How does a small helical binder grip a surface where exposed leucines and phenylalanines lie among polar and charged side chains? It must cover the greasy groups without leaving polar ones buried and unpaired. That is the problem posed by this site on thiol peroxidase from Helicobacter pylori.

Target sequence: MQKVTFKEETYQLEGKALKVGDKAPDVKLVNGDLQEVNLLKQGVRFQVVSALPSLTGSVCLLQAKHFNEQAGKLPSVSFSVISMDLPFSQGQICGAEGIKDLRILSDFRYKAFGENYGVLLGKGSLQGLLARSVFVLDDKGVVIYKEIVQNILEEPNYEALLKVLK

Starting minibinder, 63 residues: SNELYSESEWRTLVRVRDMLLRRMGGELAREEFIREVERLLAREKSPLIRGLLEAALKLLRKR

The predicted pose of the binder on its target:
Amino acid sequence: MQKVTFKEETYQLEGKALKVGDKAPDVKLVNGDLQEVNLLKQGVRFQVVSALPSLTGSVCLLQAKHFNEQAGKLPSVSFSVISMDLPFSQGQICGAEGIKDLRILSDFRYKAFGENYGVLLGKGSLQGLLARSVFVLDDKGVVIYKEIVQNILEEPNYEALLKVLK
Amino acid sequence: SNELYSESEWRTLVRVRDMLLRRMGGELAREEFIREVERLLAREKSPLIRGLLEAALKLLRKR
């Protein structure tokens, strides 16, 4: 049973946990133009798929800015950031911070990412948001790396992630 | 409410979310959504929520 912490709270993760070797499920998400799009992309060497609680949080914003920089350096790798934020909020924040090289996607409508990737936060003050997590998919959509960040207030392990992308 | 938003901010977010769901489901006209966002913005004092409402208007008015 996967658990994560936020301050003094401990959360159970809900949904269908993925493991390395699984075929990643495709899900419908909403982009900044209010269009439904598929999560999975074709024609990329790797796809980094990362959920986080909300771009309004400072750690989430630091993570997104870091991924934006890496995406600019790695054109064969697609980076997607997923949260429960409304697309309006995501667009405002990303515009203000100059985040242009990531797909910023919202799970607010169907909640399918949280359910099918097993990262939905259970009971607590962050209930219904997504745990900070990083999945890397290969060119066939198979999960080759998974990190669930145990302390929500910490950034993911960028060094481990970059080693996978080489 | 949750950790990220006051109770008042959360109520407005939920209302906007519900309108967006109706809009994307074909149950709310674009012009009606714009009017409701304008009404909310006229009374909203939270800078965070005002920013969200302004972003919504900008996107909705492009069509």

All structures and binding effects here are computed, not measured. Each variant is built on and compared with the working design, the best so far. Substitutions are always in the binder, and target residues are identified as such.

## Variant 1

Problem: Is binding impaired by G51→E and A55→N in helix 3?

Solution: Yes, predicted binding is weaker. E51 hydrogen-bonds to target Q92, while N55 trades alanine's packing against target F88 for a hydrogen bond to its backbone. These bonds may not repay the cost of shedding water.

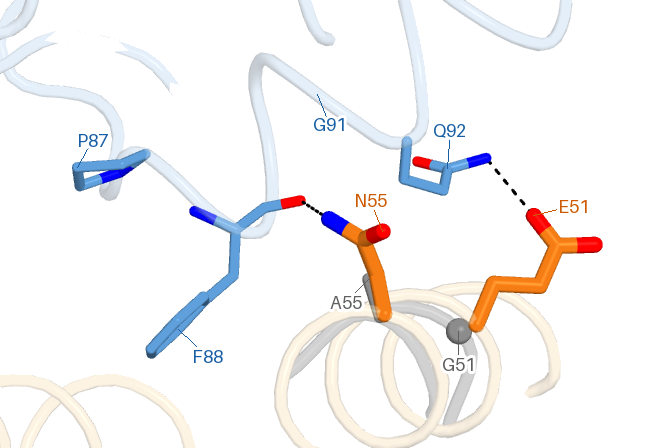
A55→N and G51→E near target F88 and Q92, with old side chains gray, new ones orange and target residues blue. Here and below, any dashes link polar atoms that lie close in one sampled model; the text goes by what most predictions agree on, which may be fewer bonds.

## Variant 2

Problem: Would L20→I, A56→L and L59→Q be worth keeping?

Solution: No, predicted binding declines sharply. All three original residues touch target F88, so reshaping them may spoil the fit around its ring. No reliable bound structure emerges to confirm this.

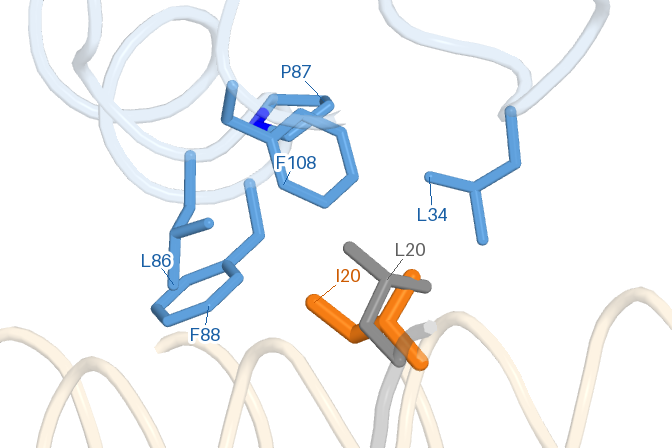
L20→I near target L34, F88 and F108.

## Variant 3

Problem: Would you expect Y5→L, L20→W and G51→R to destabilise the complex?

Solution: Yes, severe destabilisation is predicted, and the binder's placement becomes uncertain. Tryptophan may be too bulky where helix 1's L20 meets target L34, F88 and F108, though its effect is not isolated.

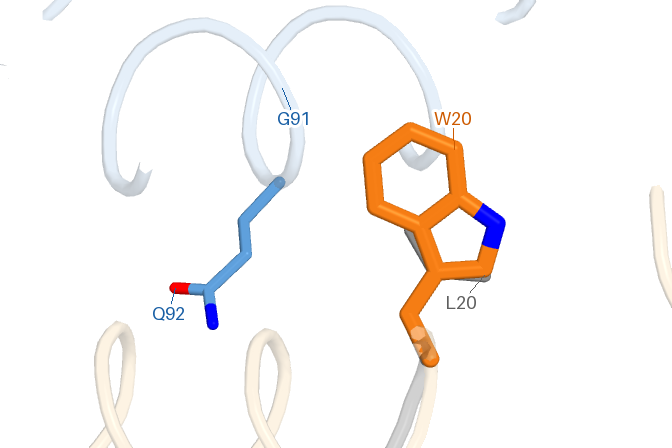
L20→W with target G91 and Q92, the old binder overlaid on the new pose.

## Variant 4

Problem: Does V16→L in helix 1 impair binding?

Solution: Yes, modelled binding suffers. Both side chains touch target L86 and F88, and the binder's N-terminus even gains hydrogen bonds, so the contacts leave the decline unexplained.

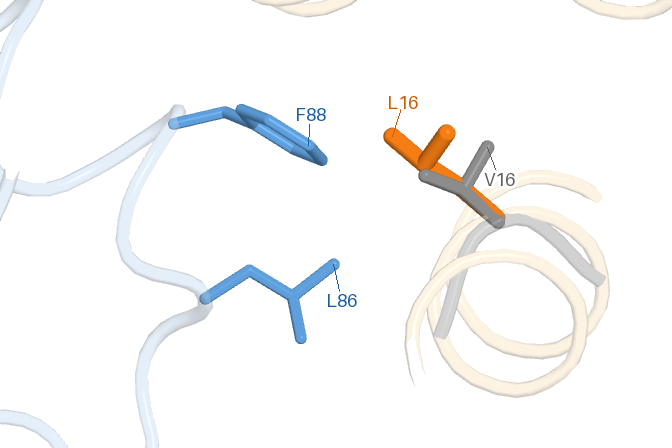
V16→L beside target L86 and F88.

## Variant 5

Problem: Are L13→Y, F33→I and L48→K worth adopting?

Solution: No, predicted binding falls steeply. Y13 gains contact with target L86 as binder V16 loses it, and I33 in helix 2 no longer reaches target F88. A disrupted hydrophobic patch is a plausible cause.

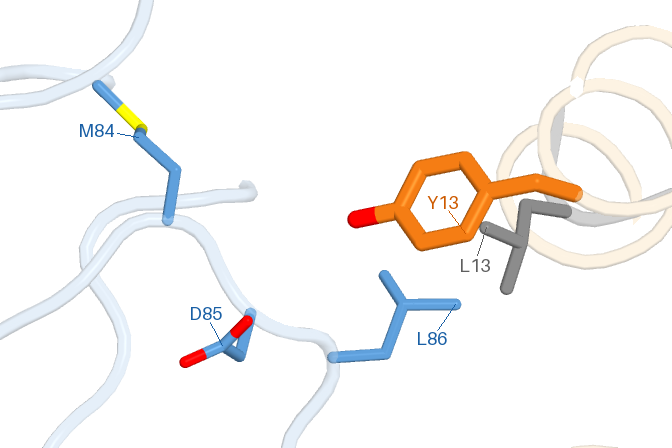
L13→Y near target M84, D85 and L86.

## Variant 6

Problem: Should L20→W and M24→W destabilise the complex?

Solution: Yes, it is predicted to be far less stable, with no dependable binding geometry. Both original side chains rest against target F108, and two rigid indole rings may not fit there.

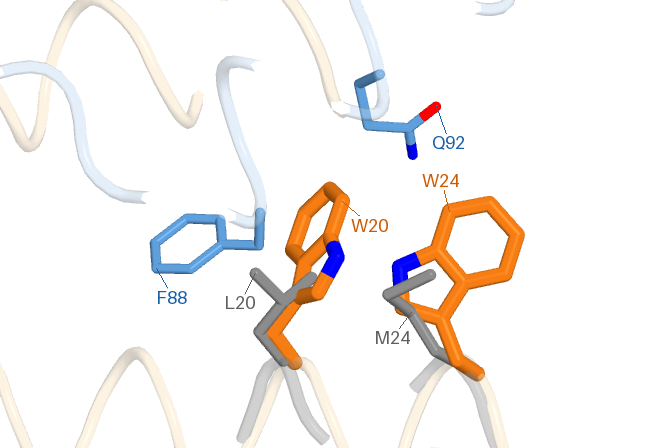
L20→W and M24→W with target F88 and Q92, the old binder overlaid on the new pose.

## Variant 7

Problem: Is binding impaired by L48→K and L52→Y in helix 3?

Solution: No, predicted binding is preserved. Y52 lies against target S89, Q92 and I93, perhaps offsetting a lost backbone hydrogen bond to that glutamine. K48 finds no lasting partner.

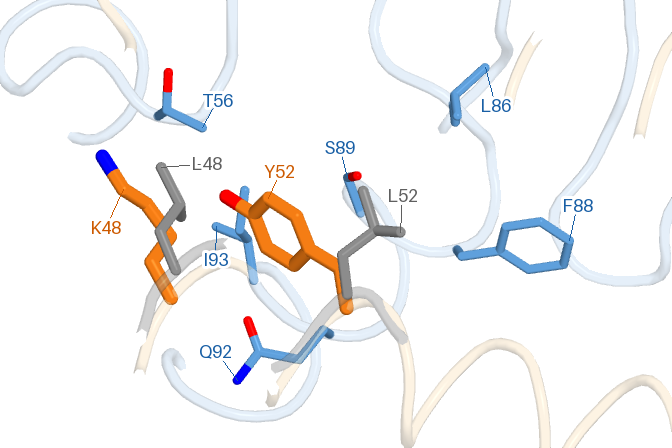
L52→Y and L48→K near target T56, S89, Q92 and I93.

## Variant 8

Problem: Would L4→F, L20→V and L52→M be worth keeping together?

Solution: No, computed binding declines. F4 and M52 gain packing, but binder M24 loses contact with target F108 and its backbone hydrogen bond to target R109. Binder R17 also nears the like-charged target K111. No single substitution can be blamed.

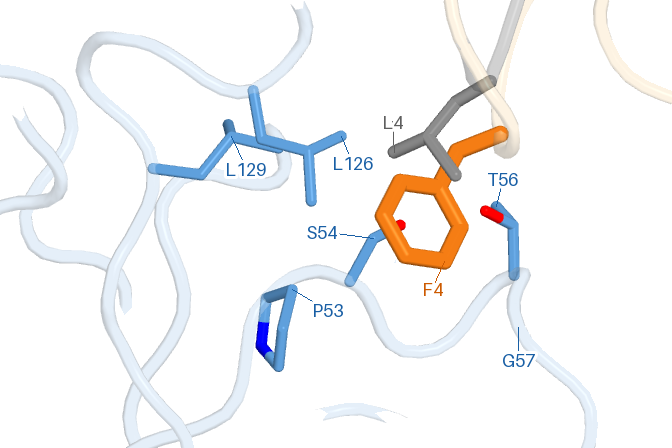
L4→F among target P53, S54, G57, L126 and L129.

## Variant 9

Problem: Would you expect L52→M alone to destabilise the complex?

Solution: No, it is predicted to be stabilised. Methionine keeps contact with target S89 and adds target F88, perhaps because its flexible, unbranched chain can reach the ring. Binder L48 also settles against target T56. This becomes the working design.

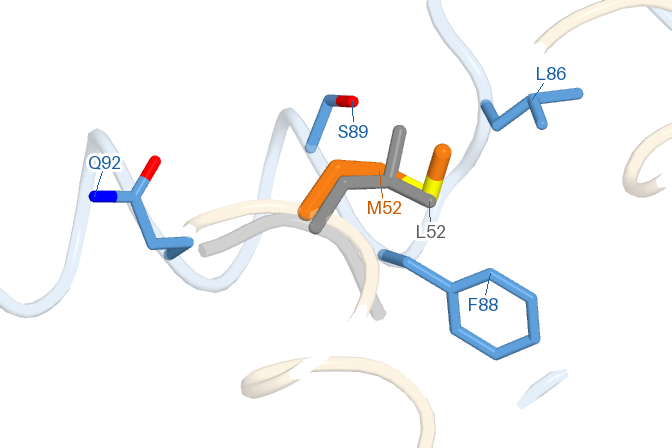
L52→M beside target F88 and S89.

## Variant 10

Problem: Do R17→K and M24→I in helix 1 impair binding?

Solution: Yes, predicted binding is greatly impaired. K17 loses target F108 and sits near the positive target K111, while I24 loses target V30. Lost packing and repulsion may both contribute.

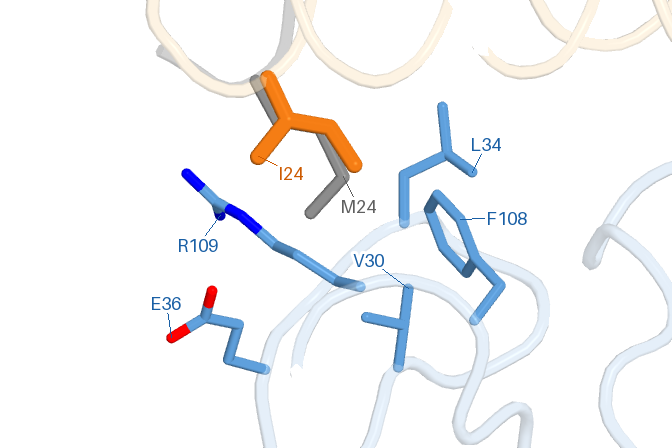
M24→I near target V30, F108 and R109.

## Variant 11

Problem: Are N2→L and M52→T worth adopting?

Solution: Not especially; predicted binding barely changes. L2 reaches target F6, P53, L126 and I152, and T52 hydrogen-bonds to target S89. Losses, including binder E3's salt bridge to target K7, may cancel these gains.

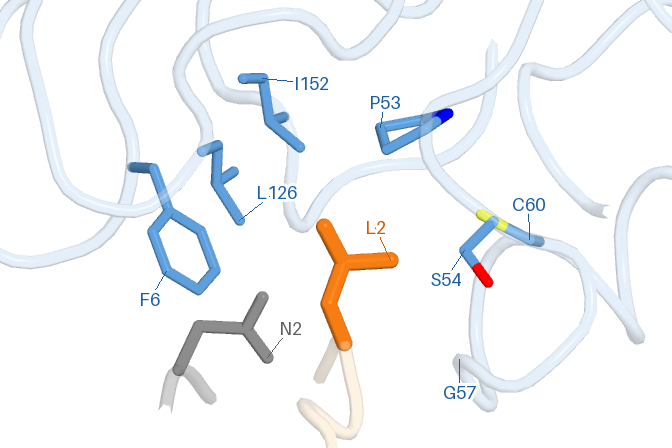
N2→L near target F6, P53, L126 and I152, the old binder overlaid on the new pose.

## Variant 12

Problem: Should M52→F and A55→N destabilise the complex?

Solution: No, modelled stability stays about the same. F52 exchanges target F88 for target Q92 and I93, while N55 hydrogen-bonds to the target's F88 backbone, apparently an even trade.

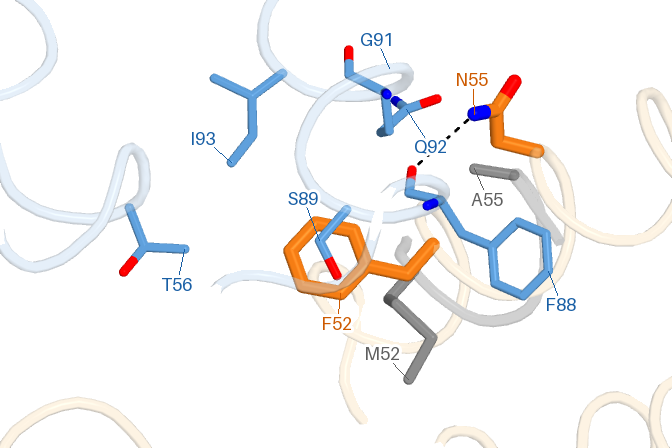
M52→F and A55→N near target F88, Q92 and I93.

## Variant 13

Problem: Is binding impaired by E3→P, L4→F and A55→Q?

Solution: Not at all; predicted binding is enhanced. In the N-terminal loop, F4 nestles against target P53, S54, G57, L126 and L129, a surface leucine only grazes. P3 gives up the salt bridge to target K7 but meets target S125 and L126, and Q55 spans target F88, G91 and Q92. Broader packing probably helps, and all three enter the working design.

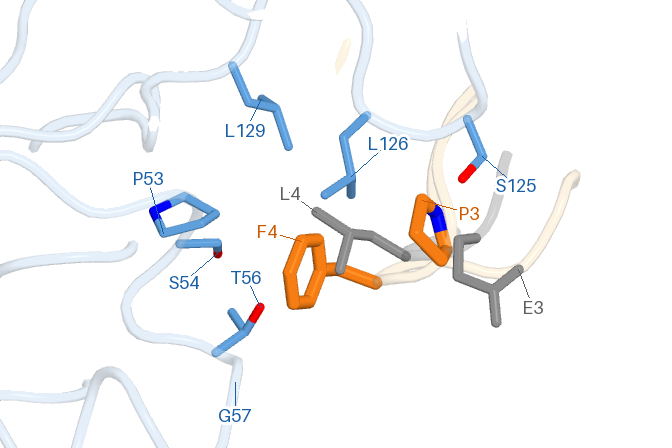
L4→F and E3→P near target P53, S125, L126 and L129.

## Variant 14

Problem: Would L13→V and L59→V be worth keeping?

Solution: Yes, predicted binding improves. V13 still touches target L86, and V59 still touches target D33, L34 and F88. Binder K62 gains a salt bridge to target D33, possibly because smaller side chains let the helices settle differently. Both valines join the working design.

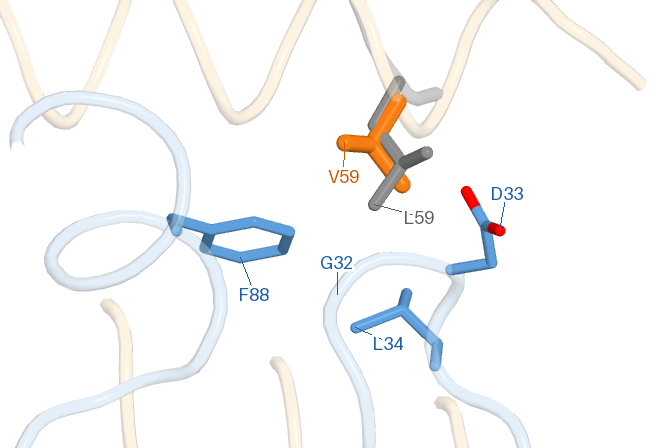
L59→V beside target D33, L34 and F88.

## Variant 15

Problem: Would you expect L20→V, L48→K and R63→Q to destabilise the complex?

Solution: No, computed stability is much the same. V20 loses target P87 but retains target L34, F88 and F108, which may suffice. K48 and Q63 only brush the surface.

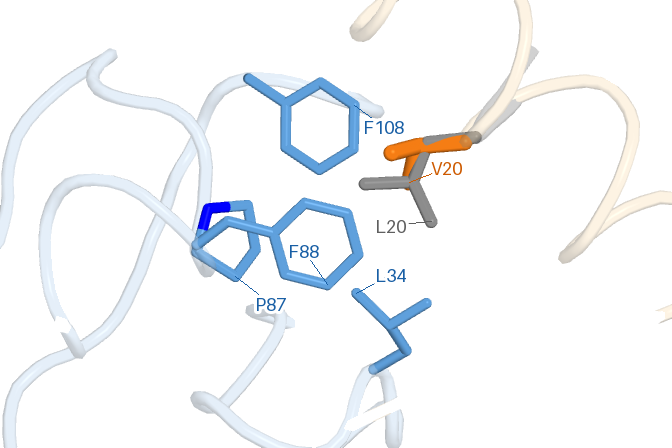
L20→V near target L34, P87, F88 and F108.

## Variant 16

Problem: Does G51→Q impair binding?

Solution: No, binding is expected to hold steady. Glutamine adds packing against target Q92, perhaps balanced by binder Y5 and L48 losing target T56.

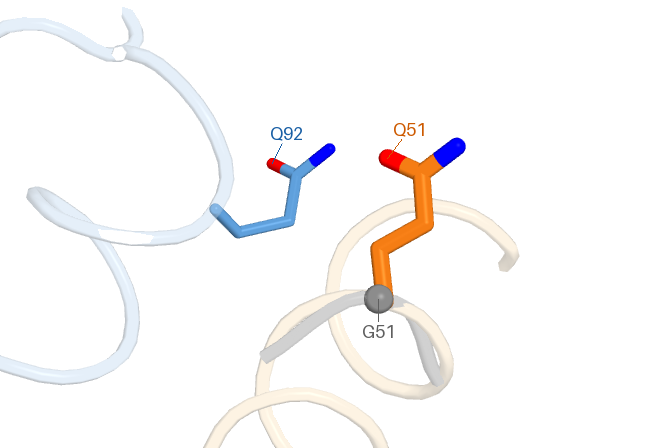
G51→Q beside target Q92.

## Variant 17

Problem: Are P3→F, K62→Y and R63→G worth adopting?

Solution: Not especially; predicted binding hardly moves. F3 touches target F6 and L126, while Y62 and G63 make no lasting contact. The lost salt bridge to target D33 seems dispensable or compensated.

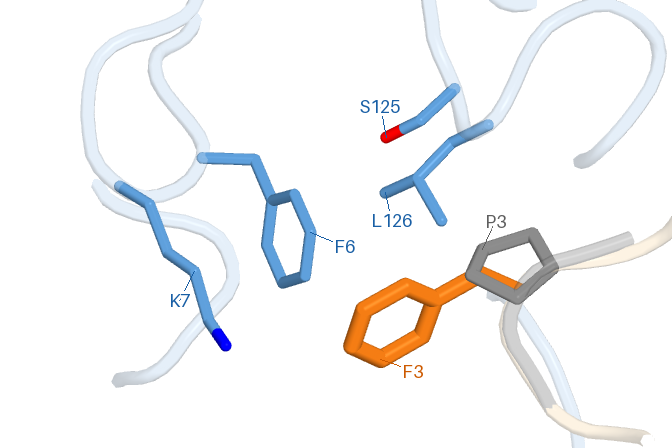
P3→F near target F6, S125 and L126.

## Variant 18

Problem: Should R17→Y, G51→R and M52→F destabilise the complex?

Solution: Yes, destabilisation is predicted. Y17 hydrogen-bonds to target K111, R51 meets target Q92 and F52 adds target L86. However, binder V13 loses that leucine, and binder Y5 and L48 lose target T56, suggesting that the added bulk displaces other contacts.

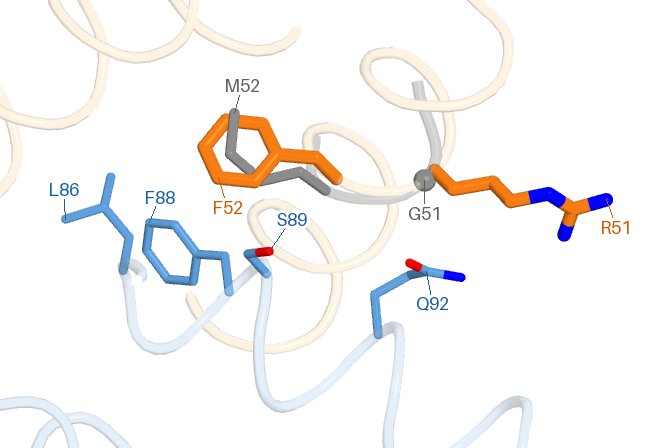
M52→F and G51→R near target L86, F88, S89 and Q92.

## Variant 19

Problem: Is binding impaired by V13→M?

Solution: No, predicted binding is preserved. Either side chain rests on target L86, so the extra length appears to add little.

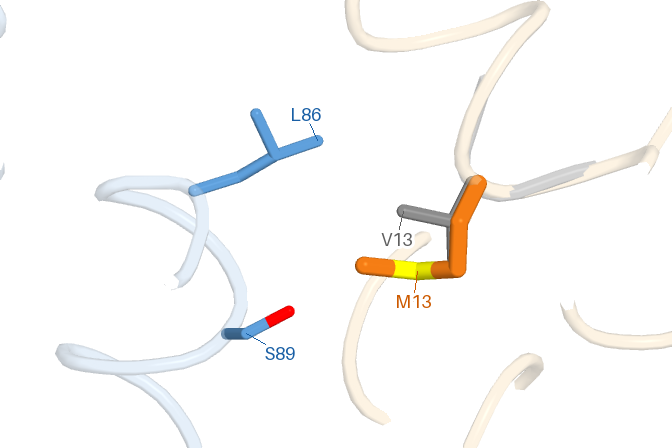
V13→M near target L86 and S89.

## What this target wants

The best design is variant 14, which carries E3→P, L4→F, L13→V, L52→M, A55→Q and L59→V. It is predicted to bind far better than the start, with a confidently modelled interface.

Final sequence: SNPFYSESEWRTVVRVRDMLLRRMGGELAREEFIREVERLLAREKSPLIRGMLEQALKVLRKR

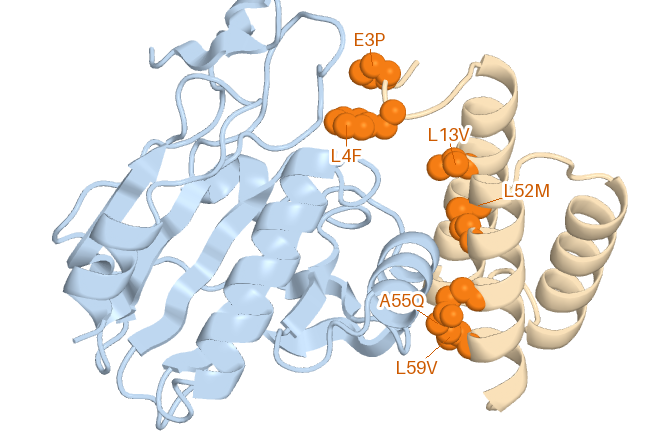
The final complex, with the target pale blue, the binder pale orange and side chains that differ from the start as orange spheres.

The predictions favor a closely fitted hydrophobic surround for target F88, supplied by binder V16, L20, F33, M52, A56 and V59, with Q55 alongside. Only methionine at 52 shows a benefit in isolation. Binder R17, L21 and M24 cover target F108 with long side chains, and valine suffices at 13. At the edges, the favored design sets P3 and aromatic F4 against the target's loops and K62 beside target D33, though positions 3 and 62 tolerate change.

The predictions argue against leucine at binder position 16. They also disfavor combinations that put tryptophan at 20, shrink F33, or replace R17 or M24, although those effects are not separated from accompanying substitutions. Extra hydrogen bonds are no guarantee of better predicted binding, so preserve the fit around target L86, F88 and F108 first.